An arginine on one of the target's helices is the landmark of this site, with hydrogen bonding, aromatic packing and charge pairing all converging on it. The target is a zinc finger DksA/TraR C4-type domain-containing protein from the Parcubacteria group, possibly just one domain of it, and our binder is a nanobody of 117 residues.

Here is the target: MFDDKQISFYKERLESKMKDLKEQIESLKTVPDFGSDVDHFEEEAEEAEAFSGNLGVSSALNERLLNIQRALDKIDAGTYGKCEECGGEIEKEVLDVDPESRLCRECKLKAN

And here is the starting binder: QVQLQESGGGLVQAGGSLRLSCKASGITFSASSFTWYRQAPGKERELVALISTRGFTFTVDSVKGRFTISRDNVQNTVYLEMNNLKPEDTAVYYCNAYSVPEVREYWGQGTQVTVSS

Co-folded model of the target and the binder:
């Protein structure tokens, strides 16, 4: 299990990642600057494609946000570092790279 | 036995409103976070909104300003208020619970939302 200093380290990293992620998601809320008047067919098509692409990127970022929030909730409850699939400990090396990891190394490999 | 029972779905005209409910039992509700997902035919399931154990909320851009997630820790129920519904909101909506003390995820069976033009 991780001591208080290690937990504080991961908590600070998660909070920083969450702040950066929220800013990144917020930047995607701005519609590409084609103007407020979308009466041109080609402009509408490009705007729709850019908006659709932003939604795809936003979806991936939203999954990361969910995982970060789960990790922070685990820290608050004292369960941070437990694998969601097997219940075992997530390796420090995994959390150092990916502090919002839900799974240990072995379970990550099984999940494809 | 943990159960998540979604309700409140149905057929509604475009521009209309629905309120989805997810009643949770067998779980420590106040120590669980909740997420609404939806899956349209032929598409991958996508996150719609989340609410943390402390009440932090997030909604995806495609529904922001139209959908609001909330929780009632007394009634052990999570809500999704859906306003100004569009045909593209048509999907099966799933409640997902994550129990922080158990480190476990649970899924409801889903409720159909159909928005006609």
């Amino acid at each position: 299990m991780f001591d208080d200093k290690q937990i504080s380290f991961y908590k600070e990293r998660l909070e920083s990642k969450m702040k950066d992620l929220k800013e990144q998601i917020e930047s995607l809320k701005t519609v590409p600057d084609f103007g407020s008047d979308v009466d041109h067919f080609e402009e509408e098509a490009e705007e729709a494609e850019a908006f659709s692409g932003n939604l795809g990127v936003s979806s991936a970022l939203n999954e990361r946000l969910l995982n970060i929030q789960r990790a922070l909730d685990k820290i608050d409850a004292g369960t941070y570092g437990k694998c969601e699939e097997c219940g075992g400990e997530i390796e420090k090396e995994v959390l150092d790279v990916d502090p919002e990891s839900r799974l240990c190394r072995e379970c990550k490999l099984k999940a494809n | 036995q943990v159960q998540l029972q979604e309700s409140g779905g149905g057929l509604v005209q475009a521009g209309g409103s629905l309120r989805l409910s997810c009643k949770a039992s067998g779980i420590t509700f106040s120590a669980s976070s909740f997420t609404w997902y939806r899956q349209a035919p032929g598409k991958e399931r996508e996150l719609v909104a989340l609410i943390s154990t402390r009440g932090f909320t997030f909604t995806v851009d495609s529904v922001k300003g139209r959908f609001t997630i909330s929780r009632d820790n007394v009634q052990n129920t999570v809500y999704l208020e859906m306003n100004n519904l569009k045909p593209e909101d048509t999907a099966v909506y799933y409640c997902n619970a994550y129990s922080v003390p158990e480190v476990r995820e649970y899924w409801g069976q889903g409720t159909q939302v159909t928005v006609s033009s």

We number straight along each chain, without an antibody numbering scheme. Every structure and outcome here is computed by a model, so treat them as plausible but never measured.

That arginine is the target's Arg70, and the binder reaches it from CDR3 with Asn96, Tyr98 and Glu105. CDR2 and the neighbouring framework lie along the same helical face. In each round, a script makes a substitution in the working design, the best so far, and we compare the two.

## Round 1: position 100

Assuming the binder acquires proline in place of Val100, the complex is predicted to be less stable. This CDR3 valine rests against the target's Asp73, Lys74 and Ala77, and its backbone hydrogen-bonds to Thr79. With proline, the model finds no reliable way to dock the binder. Proline lacks an amide hydrogen and restricts the backbone, so it may disrupt that close fit. Valine stays.

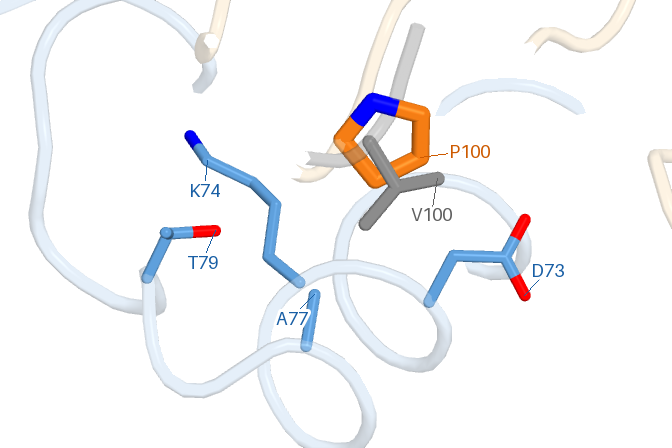
Proline in place of Val100 near the target's Asp73, Lys74, Ala77 and Thr79, with the old side chain gray, the new one orange and target residues blue. These views use one predicted model apiece and draw its polar contacts as dashes; some don't hold up in repeat predictions, and the text doesn't count them.

## Round 2: position 98

The bottom line on glutamate in place of Tyr98 is poorer predicted binding. The CDR3 tyrosine lies against the target's Arg70, Lys74 and Glu84, and hydrogen-bonds to Glu84. The variant has no dependable placement. Glutamate might seem a match for the basic residues, but it brings negative charge toward Glu84, and the ring's broad packing surface is probably missed.

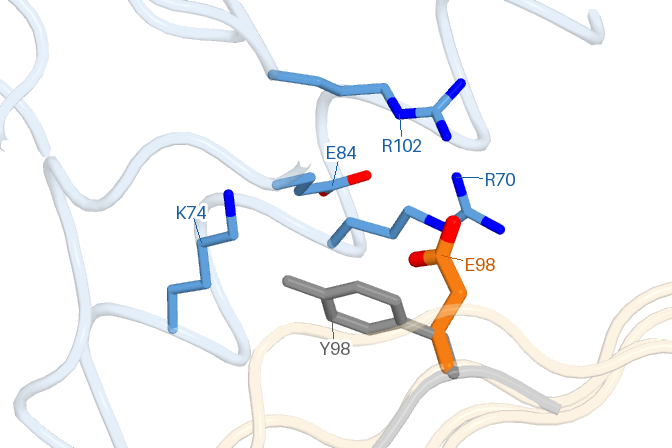
Glutamate in place of Tyr98, laid onto the earlier pose, with the target's Arg70, Lys74, Glu84 and Arg102.

## Round 3: position 53

If we introduce asparagine in place of Thr53, binding is expected to weaken. This CDR2 threonine hydrogen-bonds to the target's Asp73. Asparagine can donate hydrogen bonds too, yet the model cannot settle on a complex. Perhaps the longer side chain fits less well than compact threonine. We still have the starting design.

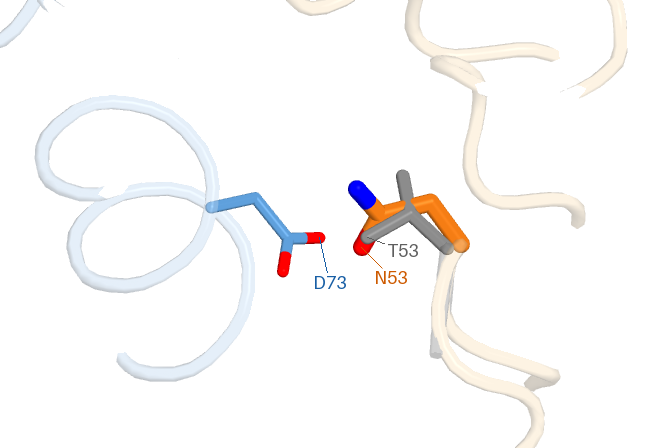
Asparagine in place of Thr53, laid onto the earlier pose, beside the target's Asp73.

## Round 4: position 99

Here's what asparagine in place of Ser99 does: it greatly raises predicted affinity. Neither residue holds a lasting contact with the target from this CDR3 position. The gains appear elsewhere, as the binder's framework Tyr37 hydrogen-bonds to the target's Glu63, and the binder's Val103 now meets the target's Lys74. Asparagine may favor a loop shape that seats the binder better, though the contacts don't establish that. This becomes the working design.

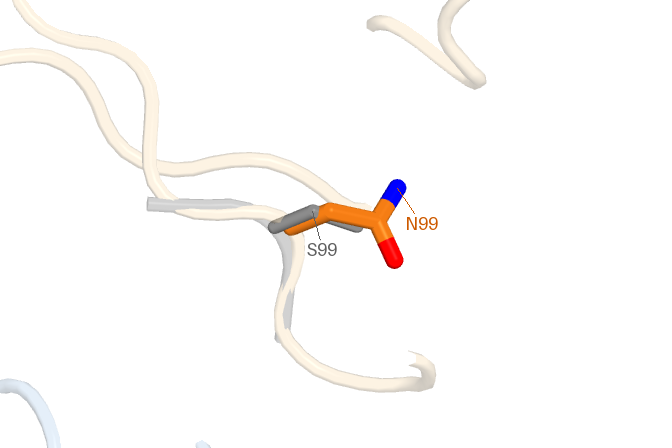
Asparagine in place of Ser99, with no target residue close enough to be drawn.

## Round 5: position 53

According to the prediction, asparagine in place of Thr53, now alongside Asn99, binds far worse than the working design. In this background threonine only grazes the target's Asp73, and asparagine does the same. What disappears is the contact between the binder's Ser52 and the target's Gln69. That suggests the larger residue unsettles its stretch of CDR2.

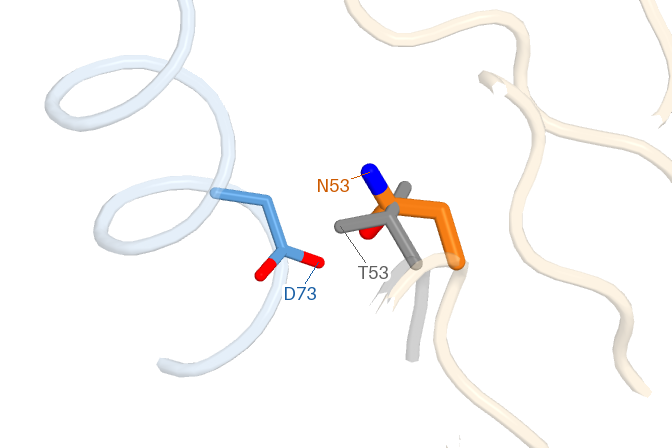
Asparagine in place of Thr53, next to the target's Asp73.

## Round 6: position 54

Substituting proline in place of Arg54 sharply reduces predicted affinity. The CDR2 arginine forms a salt bridge with the target's Asp76, and the proline variant cannot be placed with any certainty. Proline both removes the charge and constrains the loop. Either could be responsible, and this round cannot separate them.

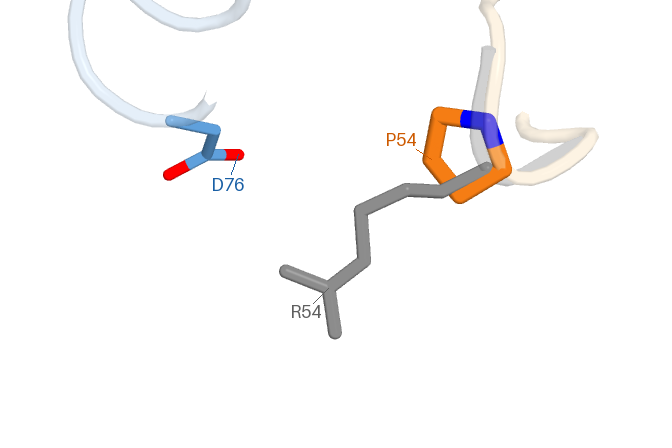
Proline in place of Arg54, with the target's Asp76.

## Round 7: position 53

Assuming the binder takes lysine in place of Thr53, we expect a much less stable complex. Threonine only brushes the target's Asp73, and you might imagine lysine making a salt bridge there. Yet no convincing arrangement emerges. Together with asparagine, this suggests the position needs a compact side chain more than a complementary charge.

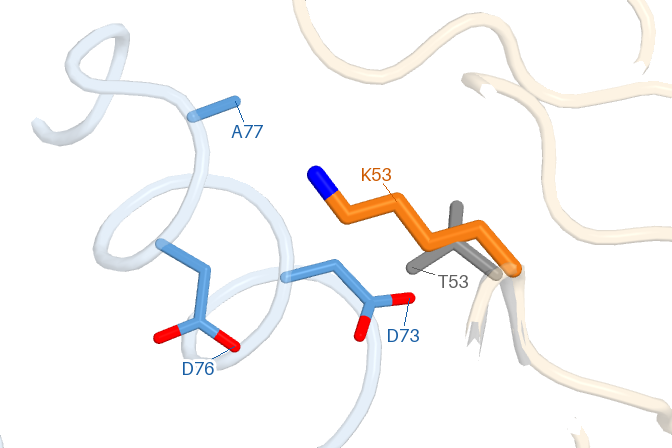
Lysine in place of Thr53, laid onto the earlier pose, near the target's Asp73, Asp76 and Ala77.

## Round 8: position 35

For tryptophan in place of Thr35, the bottom line is much poorer predicted binding. This CDR1 threonine makes only glancing contact with the target's Leu66 and Arg70. With tryptophan, the binder's position becomes uncertain. A light contact need not mean spare room, and a bigger, less polar side chain may simply not fit.

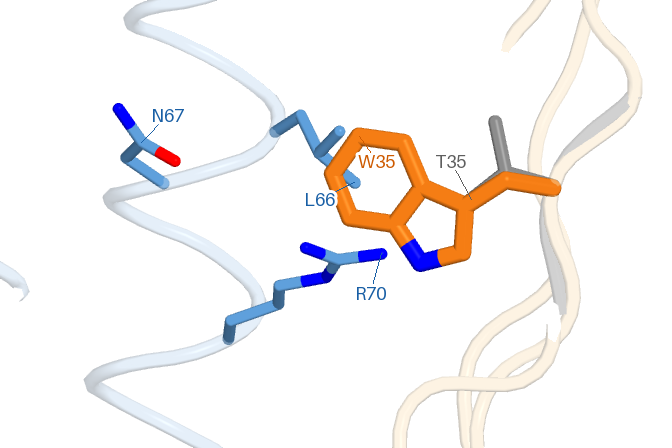
Tryptophan in place of Thr35, laid onto the earlier pose, with the target's Leu66, Asn67 and Arg70.

## Round 9: position 52

If glycine goes in place of Ser52, modelled binding weakens greatly. The serine, in CDR2, sits against the target's Gln69, and without it the model finds no trustworthy docking. Glycine removes the side chain and loosens the backbone, so it likely costs both that contact and some of the loop's shape.

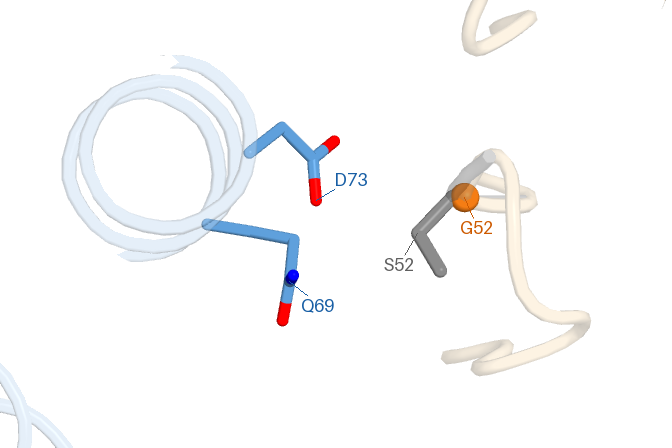
Glycine in place of Ser52, laid onto the earlier pose, near the target's Gln69 and Asp73.

## Round 10: position 33

What does arginine in place of Ser33 do? It lowers predicted affinity by a wide margin. The CDR1 serine just skims the target's Arg70 and Asp73, while the variant yields no well-defined complex. Arginine could in principle pair with Asp73, but it probably crowds the helix and brings positive charge too near Arg70.

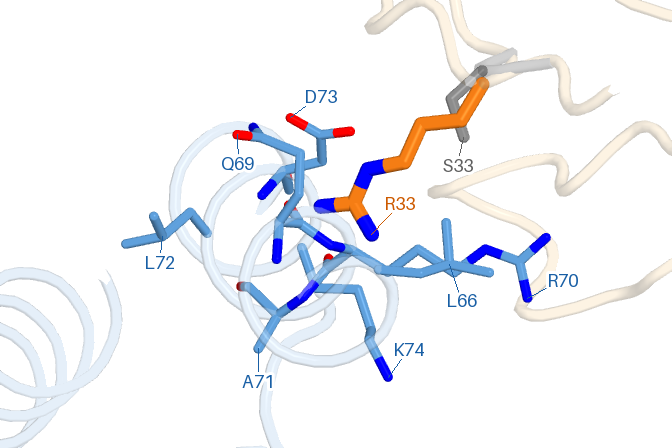
Arginine in place of Ser33, laid onto the earlier pose, against target residues including Gln69, Arg70 and Asp73.

## Round 11: position 58

By the model's account, the variant with leucine in place of Phe58 binds worse than the working design. The CDR2 phenylalanine covers the target's Asn62 and Leu65. Leucine keeps Leu65 and loses Asn62. It is still hydrophobic, but apparently lacks the ring's reach along the helix. We keep phenylalanine.

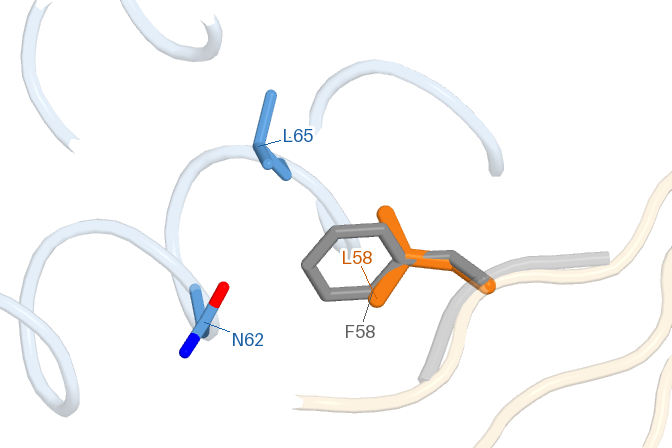
Leucine in place of Phe58, with the target's Asn62 and Leu65.

## Round 12: position 101

Putting leucine in place of Pro101 enhances predicted affinity. The CDR3 proline lightly touches the target's Thr79, and leucine extends that faint contact to Ala77 and Lys82. Elsewhere, the binder's Thr53 settles against the target's Asp73, and the binder's Leu47 trades the target's Asn62 for Leu66. Extra nonpolar surface or a freer backbone may help the binder seat itself. We carry Leu101 forward with Asn99.

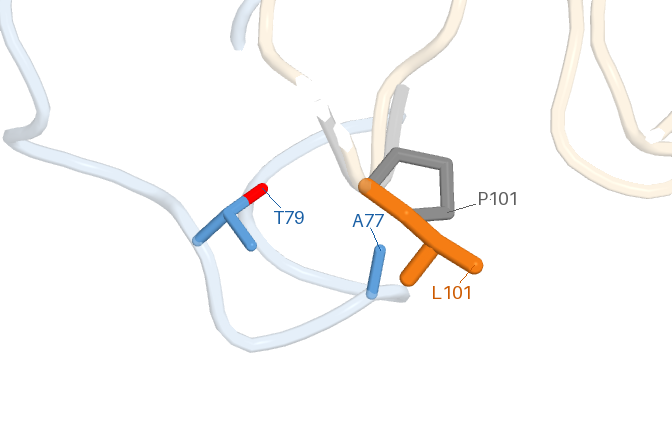
Leucine in place of Pro101, near the target's Ala77 and Thr79.

## Round 13: position 101

Assuming the binder acquires isoleucine in place of Leu101, the complex is predicted to be about as stable as before. Both skim the target's Ala77, Thr79 and Lys82, and the binder's Leu47 regains its contact with the target's Asn62. With such loose contact, the exact branching seems to matter little. The working design keeps leucine.

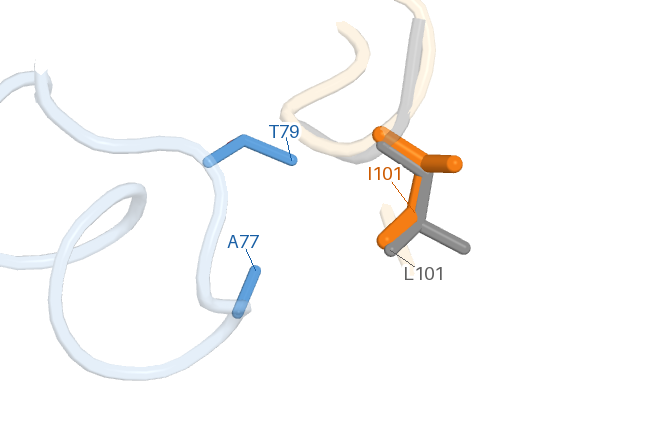
Isoleucine in place of Leu101, near the target's Ala77 and Thr79.

## Round 14: position 103

The verdict on tyrosine in place of Val103 is far poorer predicted binding. This CDR3 valine nestles among the target's Lys74, Thr79, Lys82 and Glu84. Tyrosine holds no stable contact, and the whole binder shifts. In the framework, Val60 leaves the target's Asn62, and Asp61 loses its salt bridge to the target's Lys29. The binder's Lys64 also moves away from Lys29, but relieving that repulsion evidently doesn't compensate. The ring is probably too large for the niche.

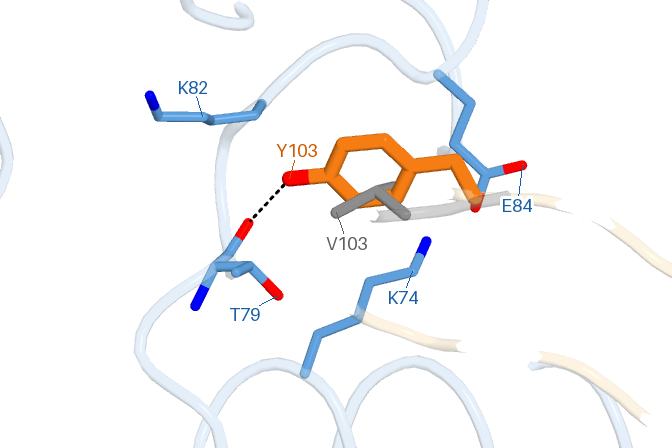
Tyrosine in place of Val103, with the target's Lys74, Thr79, Lys82 and Glu84.

## Round 15: position 35

If we introduce isoleucine in place of Thr35, binding is expected to weaken sharply. Threonine's slight contact with the target's Leu66 and Arg70 gives way to a complex the model cannot pin down. Isoleucine is a much smaller step than tryptophan, but both add bulk and remove the hydroxyl. The position seems to need small size, polarity or both.

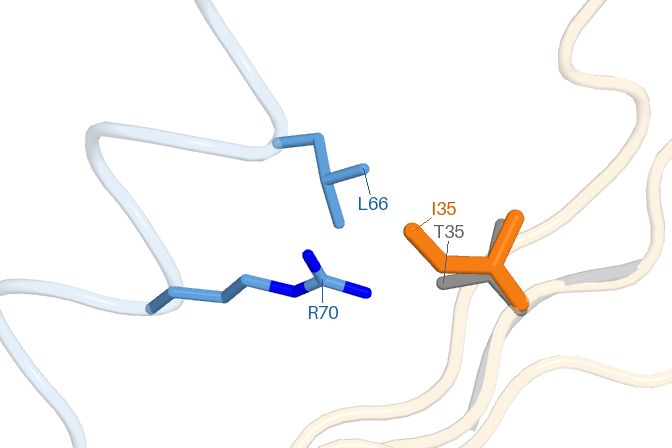
Isoleucine in place of Thr35, laid onto the earlier pose, with the target's Leu66 and Arg70.

## Round 16: position 105

Here's what tryptophan in place of Glu105 does: predicted affinity falls steeply. The CDR3 glutamate forms salt bridges with the target's Arg70 and Arg102, and the variant finds no secure placement. Tryptophan can stack on arginine, but it cannot balance this concentration of positive charge, and its bulk may add to the cost.

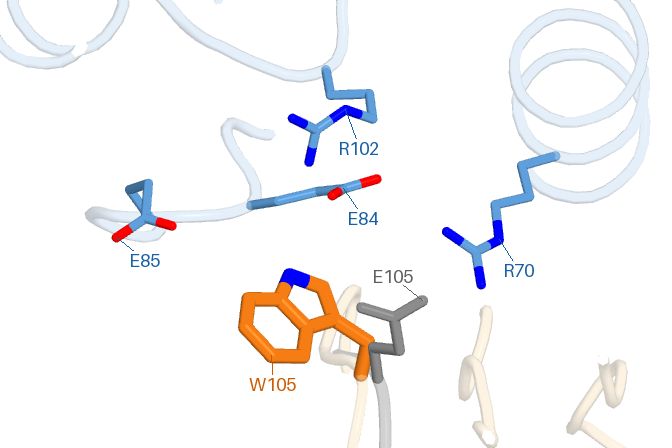
Tryptophan in place of Glu105, with the target's Arg70, Glu84, Glu85 and Arg102.

## Round 17: position 98

According to the prediction, arginine in place of Tyr98 binds far worse than the working design. By now the tyrosine lies across the target's Arg70, Lys74 and Glu84, hydrogen-bonding to Lys74 as well as Glu84. Arginine leaves the docking unresolved, as glutamate did. Either charge would meet a like charge here, so a neutral ring with a hydroxyl seems the better fit.

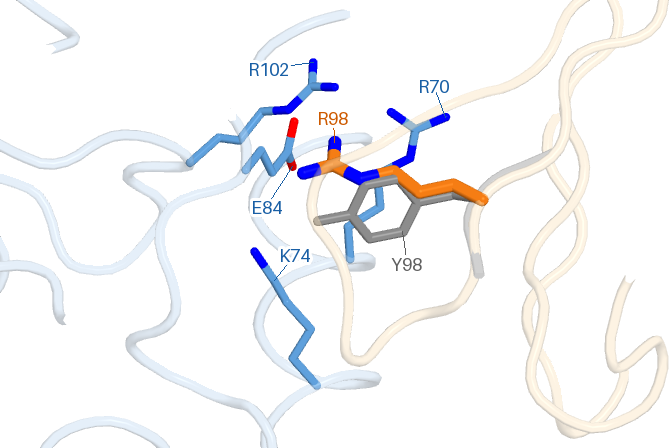
Arginine in place of Tyr98, laid onto the earlier pose, with the target's Arg70, Lys74, Glu84 and Arg102.

## What the target wants

The best design comes from round 12, with asparagine in place of Ser99 and leucine in place of Pro101. It is predicted to bind far better than the start, and the model is confident of its interface.

Its sequence is: QVQLQESGGGLVQAGGSLRLSCKASGITFSASSFTWYRQAPGKERELVALISTRGFTFTVDSVKGRFTISRDNVQNTVYLEMNNLKPEDTAVYYCNAYNVLEVREYWGQGTQVTVSS

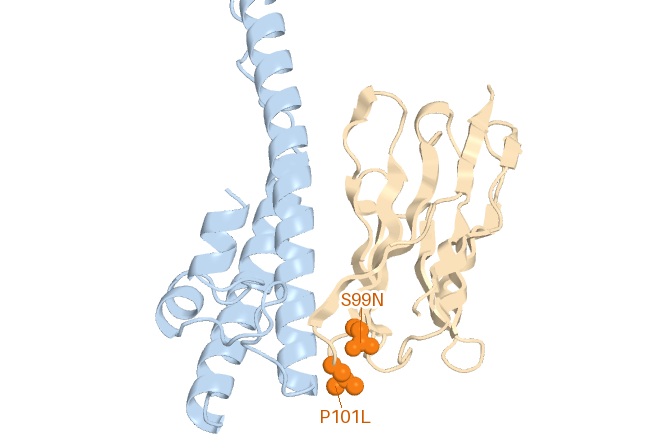
The final complex, with the target pale blue, the binder pale orange and the side chains changed from the start as orange spheres.

So what do the predictions favor? Around the target's Arg70, they favor an acid at binder position 105, which also reaches the target's Arg102, and a neutral aromatic with a hydroxyl at 98. They favor compact hydrophobic residues at binder positions 100 and 103, with an ordinary backbone at 100 to hydrogen-bond to the target's Thr79.

Along the helix, they favor the binder's Arg54 opposite the target's Asp76, and a ring at 58 over the target's Asn62 and Leu65. The binder's Leu47 and Leu50 cover the target's Leu66, while its Tyr37, Asp61 and Asn96 supply polar contacts, though none of these was varied. Binder positions 33, 35, 52 and 53 do best with the serines and threonines they already have.

The predicted gains lie at the margin of the interface, with asparagine at binder position 99 and leucine, or about equally isoleucine, at 101. The model argues against proline at 54 or 100, glycine at 52, a charge at 98, losing the acid at 105, and extra bulk at 33, 35, 53 or 103.